Side-chain changes in an antibody against a Thermofilum pendens protein

The target is putative 2'-deoxynucleoside 5'-phosphate N-hydrolase 1 from Thermofilum pendens: MKVYLAAPMRGDRSALANVKKLLQALEERGYVVLTKHVADDVLDVEKGMTPREVFERDIRLLEEADVLVAEVSYPSLGVGFEIAYFLLRGKPVIALALRERLESVSAMIRGITWENFRLVAYSDVDEAIEKLDSMLPGSVDMQ

The starting antibody Fv, numbered sequentially along each chain: VH: QVQLVQSGAEVKKPGASVKVSCKASGYNVTFFEMHWVRQAPGQGLEWMGYINPANGKTKYNEKFRGKATMTSDTSASTAYMELSSLRSDDTAVYYCARASFGDLLPFYWGQGTTVTVSS VL: DIVMTQSPSTLSASVGDRVTITCKASQDIDENLAWYQQKPGKAPKLLISDATILQSGVPSRFSGSGSGTEFTLTISSLQPDDFATYFCQQSYDTPVTFGQGTKLEIK

Structure prediction before any mutation:
């Protein structure tokens, strides 16, 4: 099971600590997270990647992934793009928002009524992971 | 495009069993529960339960526990529902329906399979 | 189990009429209610999810309202194609339950 984990790389990265915990928890459950770099402290362009290189890599990863898990508590044009791309391909998207941030999430995200999209509020990563467990098939037989 | 194609009509005698199939296409079956719903002649819709194709876990309406058995073959993108010990009041149309992602909402429906139980 | 009660059981109306079908839940289900249309010999078709969300391809003359325990499906100007049976369904909890249906007959 290949997961594209999406989170802000620019702007307000206040959820980064939660993104790091989400990455760890997904890997512990045997998911293949294609986007480990989303938890890095340093931007890809600061590592010497051009914007075209970043875009082409991320498109390949979006095409490879089975499910998109997106942290949407704080605005990101990139995450918004990735959500739309994935939904239009008919693949499932789980958007995670901190409960205290839910009313501040863009109406374009909160208002998605498409059958392959779910917006999930959480207070801490343990709650988010519990909800993901109910929605995601495991990489191993869960019995 | 999502499509659910069910097996053809069945005529059975009381005491027999029947296995209805539902072949899915146009999506990854592991992410969506498959529901089964029956409709007796001239009657309303009655939820029988669902199966999660990723792990085979089921939830049954208590009314059908022991009567219905739901299974899936993910490699064939096919769900099955078997009725045992058929009685005349099992005569109905049986639908498979794929839920919306992460919800109890039957969204895409198969064409239905008529099962007739007569002596 | 959550019991869903529809009224009326049968409704006769003329083309162009505004019709209203109601659905009552035996407990608070928030907005977790759907409306289906079913024509003879056909599978149900989802019209409205989450009490008010009109599905793609469904004519805008259909609308849903309500929350909690009382819900309404409205057809603002009845068309000949709207002859069918209508069901509500709660998605709040298992077992998933449907209303008994409302048969809409067009004069």

All structures and outcomes here are computed rather than measured, with each design judged at its modelled interface.

If heavy-chain K57T, S100K and F107H and light-chain I53S were made, would binding suffer?

Prediction: Yes, it would suffer relative to the starting design, which remains the baseline. There, heavy-chain Phe107 rests against target Glu115, and light-chain Ile53 against target Thr113. More polar replacements may weaken that packing, but the variant cannot be placed reliably on the target, so the cause is uncertain.

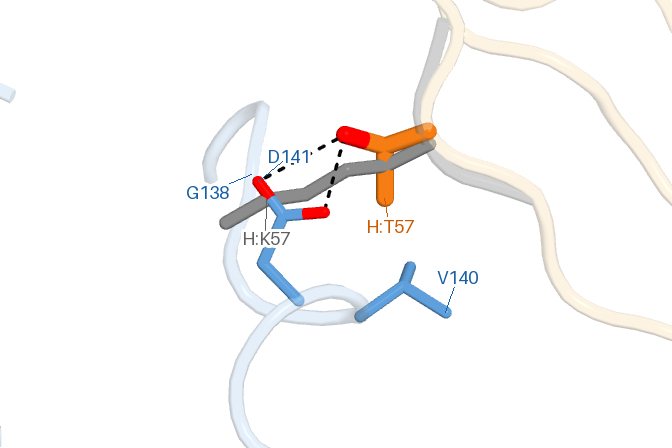
Heavy-chain K57T near target Gly138, Val140 and Asp141, with the old binder laid onto the new pose, the old side chain gray, the new one orange and target residues blue. These views use one predicted model apiece and draw its polar contacts as dashes; the text goes by what most predictions agree on, which may be fewer bonds.

Is heavy-chain S100A with D103S an upgrade?

Prediction: Yes, a large one, and both changes enter the baseline. Heavy-chain Ser100 only grazes target Glu115, whereas Ala100 packs against it. Heavy-chain Ser103 gives up the aspartate's salt bridge to target Arg118 and hardly reaches that residue. A methyl group may suit the glutamate's hydrocarbon stem better than a hydroxyl does, though either change could supply the gain.

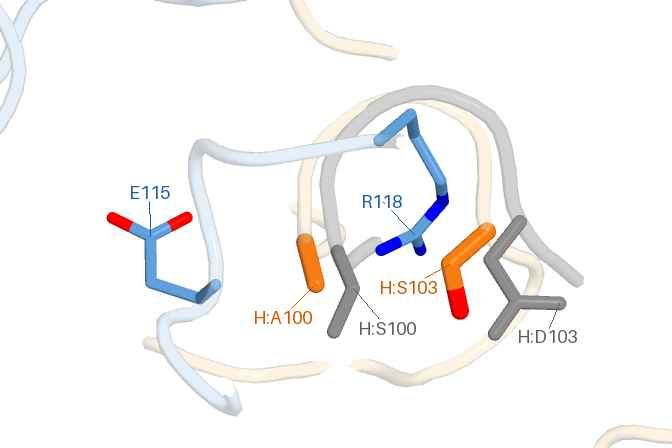
Heavy-chain S100A and D103S with target Glu115 and Arg118.

Do heavy-chain N28K, F101W and Y108R with light-chain I53Y make a stronger binder or a weaker one?

Prediction: A much weaker one, with no dependable pose. In the baseline, heavy-chain Phe101 nestles against target Pro92, Ile94, Asn116 and Arg118, and its backbone hydrogen-bonds to that of target Glu115. Tryptophan may be too bulky for this site, but the accompanying changes could also be responsible.

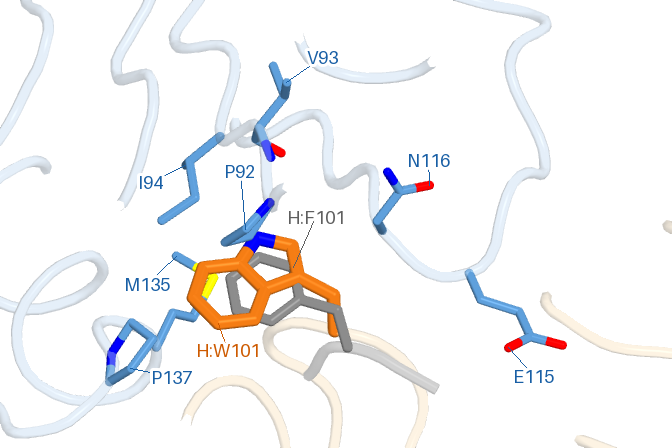
Heavy-chain F101W among target residues including Pro92, Ile94 and Asn116.

Tighter or looser binding after heavy-chain K57A and light-chain N32Y?

Prediction: Looser. Neither original residue holds a lasting contact. Heavy-chain Ala57 now meets target Asp141, while light-chain Tyr32 stays unengaged. Elsewhere, heavy-chain Ala100 loses its packing with target Glu115, and heavy-chain Phe101 and Gly102 lose contacts with target Arg118, suggesting that their loop, CDR-H3, sits less well.

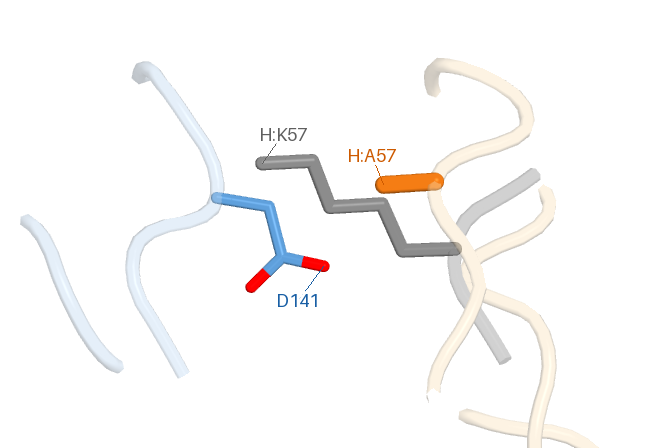
Heavy-chain K57A with target Asp141.

What binding outcome is expected from heavy-chain Y108H?

Prediction: Likely much impaired relative to the baseline. Heavy-chain Tyr108 just brushes target Glu115, whereas histidine packs against it and adds a hydrogen bond. Heavy-chain Ala100 loses its own packing there, but these contacts do not explain so large a drop.

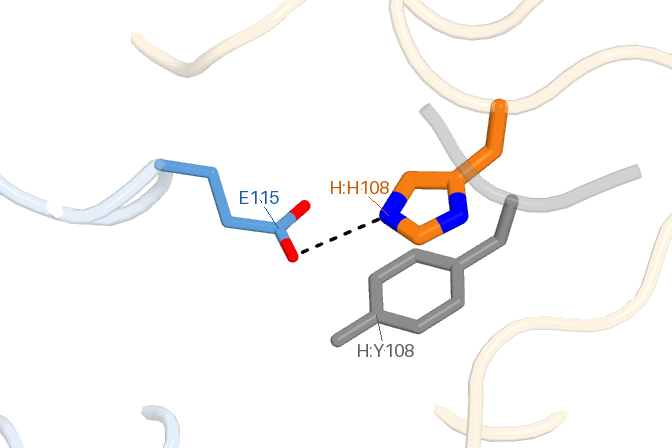
Heavy-chain Y108H with target Glu115.

Would binding suffer with heavy-chain T30K, F31L, F32Y and F107Y?

Prediction: No, it would improve, and this variant becomes the baseline. Heavy-chain Leu31 keeps the phenylalanine's contacts with target Met1, Asp66, Pro92 and Pro137, dropping Val67. Heavy-chain Lys30 touches target Pro137 more lightly than threonine does, and heavy-chain Tyr32 skims a wider patch around target Glu115.

Heavy-chain Tyr107 preserves the ring packing against that glutamate, while heavy-chain Asn28 gains a hydrogen bond to target Asp66. The CDR-H1 loop may fit better overall, but no single change can take the credit.

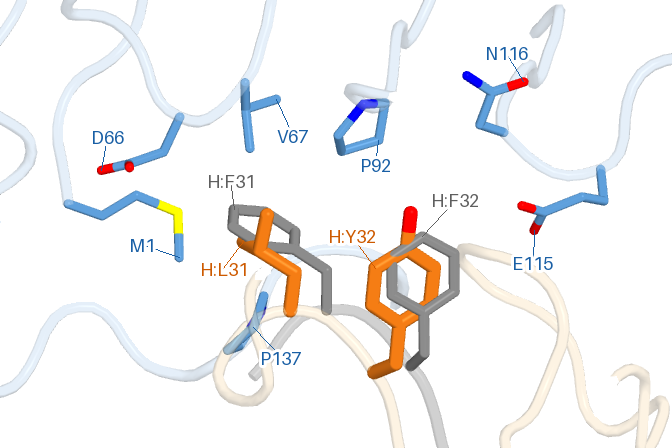
Heavy-chain F31L and F32Y among target residues including Met1, Asp66, Pro92 and Glu115.

Is the heavy-chain combination K30T, L31N, E33Y and N55D an upgrade?

Prediction: No, a steep downgrade, with no trustworthy pose. Heavy-chain Glu33 and Asn55 have no steady contacts to lose, and Lys30 only faint ones. Heavy-chain Leu31, however, covers a largely nonpolar target patch, so a polar asparagine there is a plausible, unproven cause.

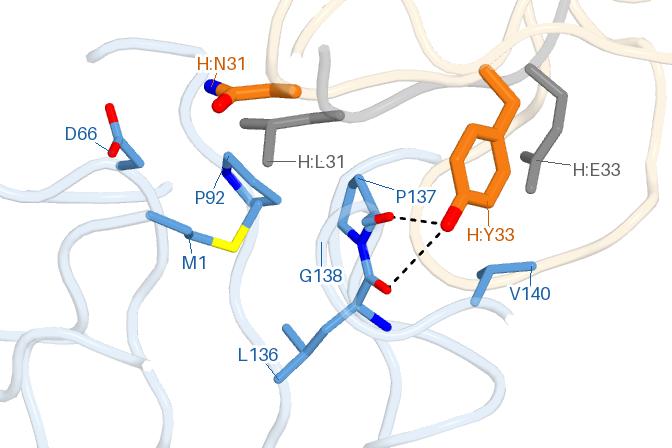
Heavy-chain L31N and E33Y among target residues including Met1, Pro92 and Pro137.

Which better describes the heavy-chain N52K variant: stronger than the baseline, or weaker?

Prediction: A stronger binder, and the change is carried forward. Heavy-chain Asn52 grazes target Pro137, and the longer lysine also brushes target Ser134. Heavy-chain Asn28 loses its hydrogen bond to target Asp66. These contacts leave the gain unexplained.

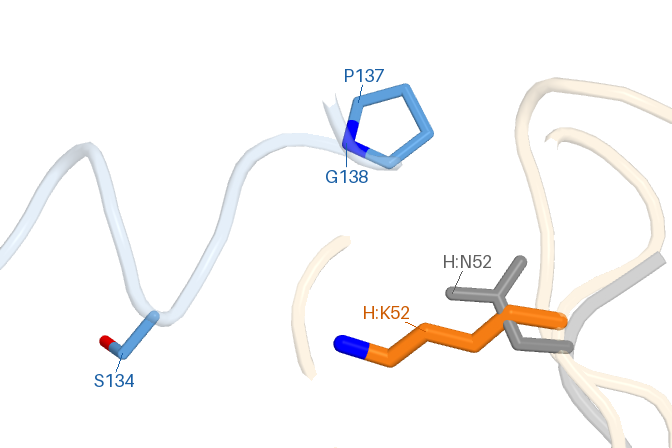
Heavy-chain N52K with target Ser134, Pro137 and Gly138.

Tighter or looser binding after heavy-chain K30W?

Prediction: Probably looser, so lysine stays. Heavy-chain Lys30 lightly touches target Met1 and Pro137, while tryptophan leans on target Val140. Contacts also appear elsewhere, including the hydrogen bond from heavy-chain Asn28 to target Asp66, so the likely decline has no clear structural explanation.

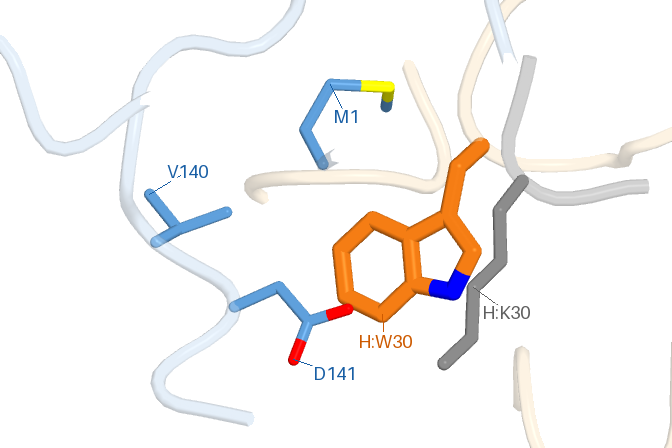
Heavy-chain K30W with target Met1, Val140 and Asp141.

What binding outcome is expected from heavy-chain L31I?

Prediction: Likely comparable to the baseline, which keeps leucine. Isoleucine covers the same target Met1, Asp66 and Pro92 and adds Pro137, suggesting that the patch accepts either branched hydrocarbon. Heavy-chain Tyr50 and Lys52 gain hydrogen bonds to the target while heavy-chain Ala100 loses its packing, with no clear net effect.

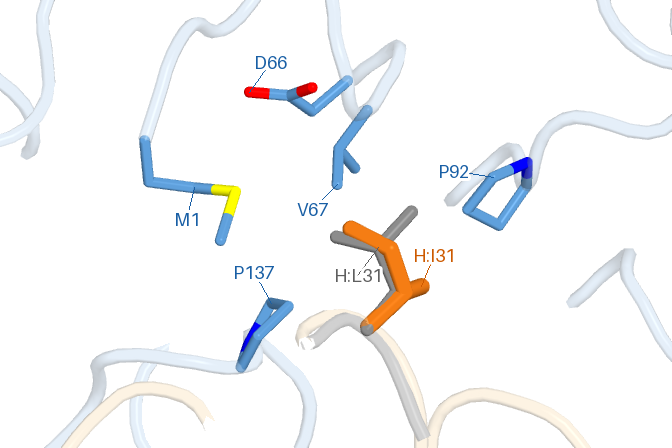
Heavy-chain L31I with target Met1, Asp66, Val67, Pro92 and Pro137.

If heavy-chain L31F and light-chain I53T were made, would binding suffer?

Prediction: Yes, it would. Heavy-chain Phe31 retains leucine's contacts and also reaches target Val67, Leu136 and Pro137. Light-chain Thr53 still meets target Thr113. The rigid ring may fit less comfortably, or threonine may offer too little nonpolar surface; the pair cannot separate these possibilities.

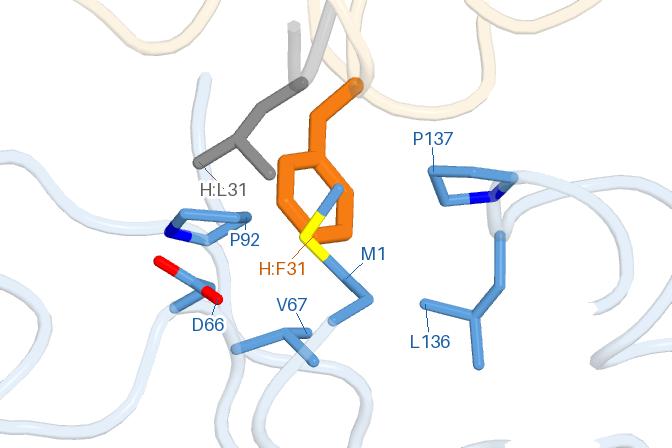
Heavy-chain L31F among target residues including Met1, Val67, Pro92 and Leu136.

Is heavy-chain N55V with F101Y an upgrade?

Prediction: No, a downgrade. Heavy-chain Val55 turns a glancing contact into packing with target Gly138 and Asp141. Heavy-chain Tyr101 keeps the backbone hydrogen bond but loses target Val67 and Pro137, and heavy-chain Leu31 and Ala100 also shed contacts. The added hydroxyl may be unwelcome in a mostly nonpolar site, although valine could contribute.

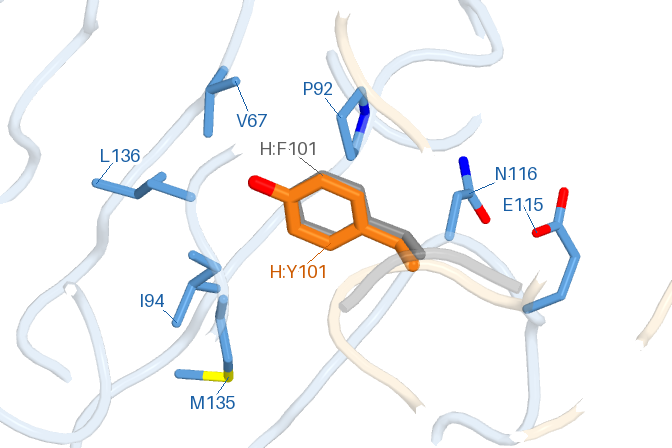
Heavy-chain F101Y among target residues including Val67, Pro92, Ile94 and Asn116.

Does heavy-chain L31M give a stronger binder or a weaker one?

Prediction: Neither; it binds about equally, and leucine stays. Methionine holds target Met1 and Pro92 and trades Asp66 for Val67 and Pro137, as might suit a flexible nonpolar chain. Heavy-chain Asn28 and Tyr50 gain hydrogen bonds, perhaps offset by heavy-chain Glu33 approaching the like charge of target Asp141.

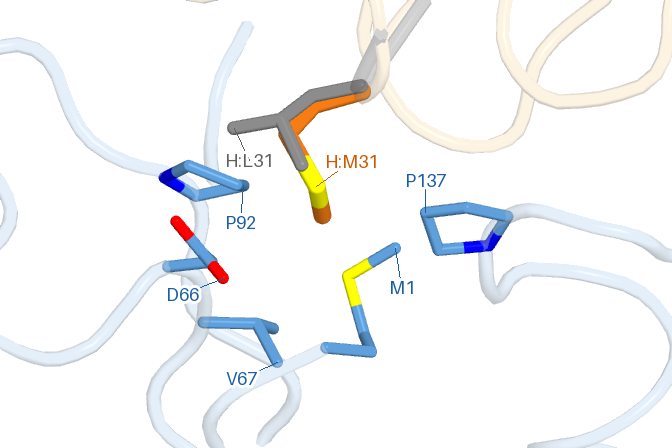
Heavy-chain L31M with target Met1, Asp66, Val67, Pro92 and Pro137.

Tighter or looser binding after heavy-chain L31K and light-chain I53Y?

Prediction: Far looser, and no reliable pose emerges. Lysine would bring a charge to where leucine meets target Met1 and Pro92, which may be costly even with Asp66 nearby. Tyrosine might also crowd target Thr113, where isoleucine fits.

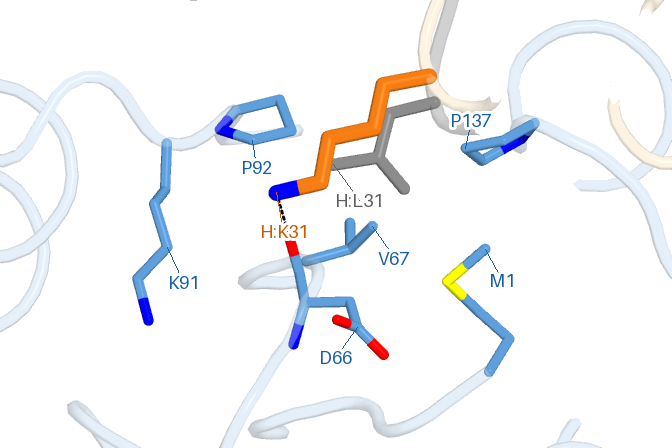
Heavy-chain L31K among target residues including Met1, Asp66, Lys91 and Pro92.

What binding outcome is expected from heavy-chain A54M, A100L, G102T and Y107R?

Prediction: Likely much impaired. Heavy-chain Met54 gains packing with target Met1 and Gly138, heavy-chain Thr102 engages target Arg118 and Met135, and heavy-chain Leu100 still meets target Glu115. Yet heavy-chain Arg107 scarcely reaches that glutamate despite its opposite charge, heavy-chain Phe101 loses its backbone hydrogen bond, and light-chain Ile53 comes off target Thr113. The added bulk may unseat CDR-H3.

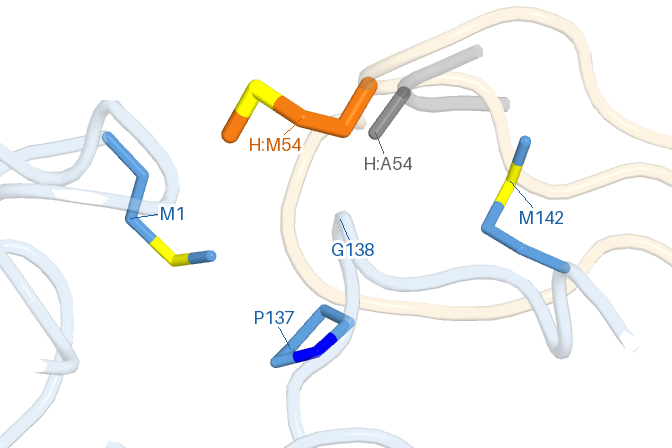
Heavy-chain A54M with target Met1, Pro137, Gly138 and Met142.

The best design overall carries heavy-chain T30K, F31L, F32Y, N52K, S100A, D103S and F107Y. It is predicted to bind far better than the start, with moderate confidence in the modelled interface.

Its sequence: VH: QVQLVQSGAEVKKPGASVKVSCKASGYNVKLYEMHWVRQAPGQGLEWMGYIKPANGKTKYNEKFRGKATMTSDTSASTAYMELSSLRSDDTAVYYCARAAFGSLLPYYWGQGTTVTVSS VL: DIVMTQSPSTLSASVGDRVTITCKASQDIDENLAWYQQKPGKAPKLLISDATILQSGVPSRFSGSGSGTEFTLTISSLQPDDFATYFCQQSYDTPVTFGQGTKLEIK

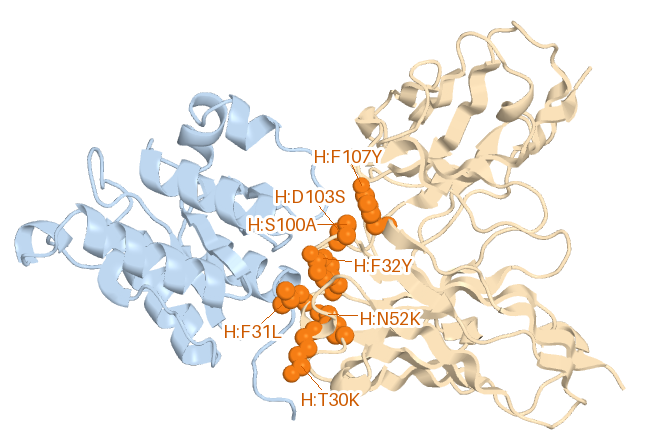
The final complex, with the target pale blue, the binder pale orange and side chains that differ from the start as orange spheres.

The predictions favor nonpolar packing around target Pro92. Heavy-chain Phe101 covers that residue along with target Val67, Ile94, Asn116 and Pro137, and pairs its backbone with that of target Glu115. Heavy-chain position 31 suits a medium-sized nonpolar side chain, with leucine, isoleucine and methionine about equal.

Around target Glu115, the favored arrangement is a salt bridge from heavy-chain Arg98, a small heavy-chain Ala100 and an aromatic ring at heavy-chain position 107. Light-chain Ile53 adds packing against target Thr113. Single changes also favor heavy-chain Lys52 over asparagine, Tyr108 over histidine and probably Lys30 over tryptophan.

On the weaker evidence of combined changes, the predictions discourage polar or charged residues at heavy-chain position 31, larger rings at 101, extra bulk at 100 and 102, and replacing light-chain Ile53. Added contacts alone are a poor guide, since several variants gain them and still lose predicted affinity.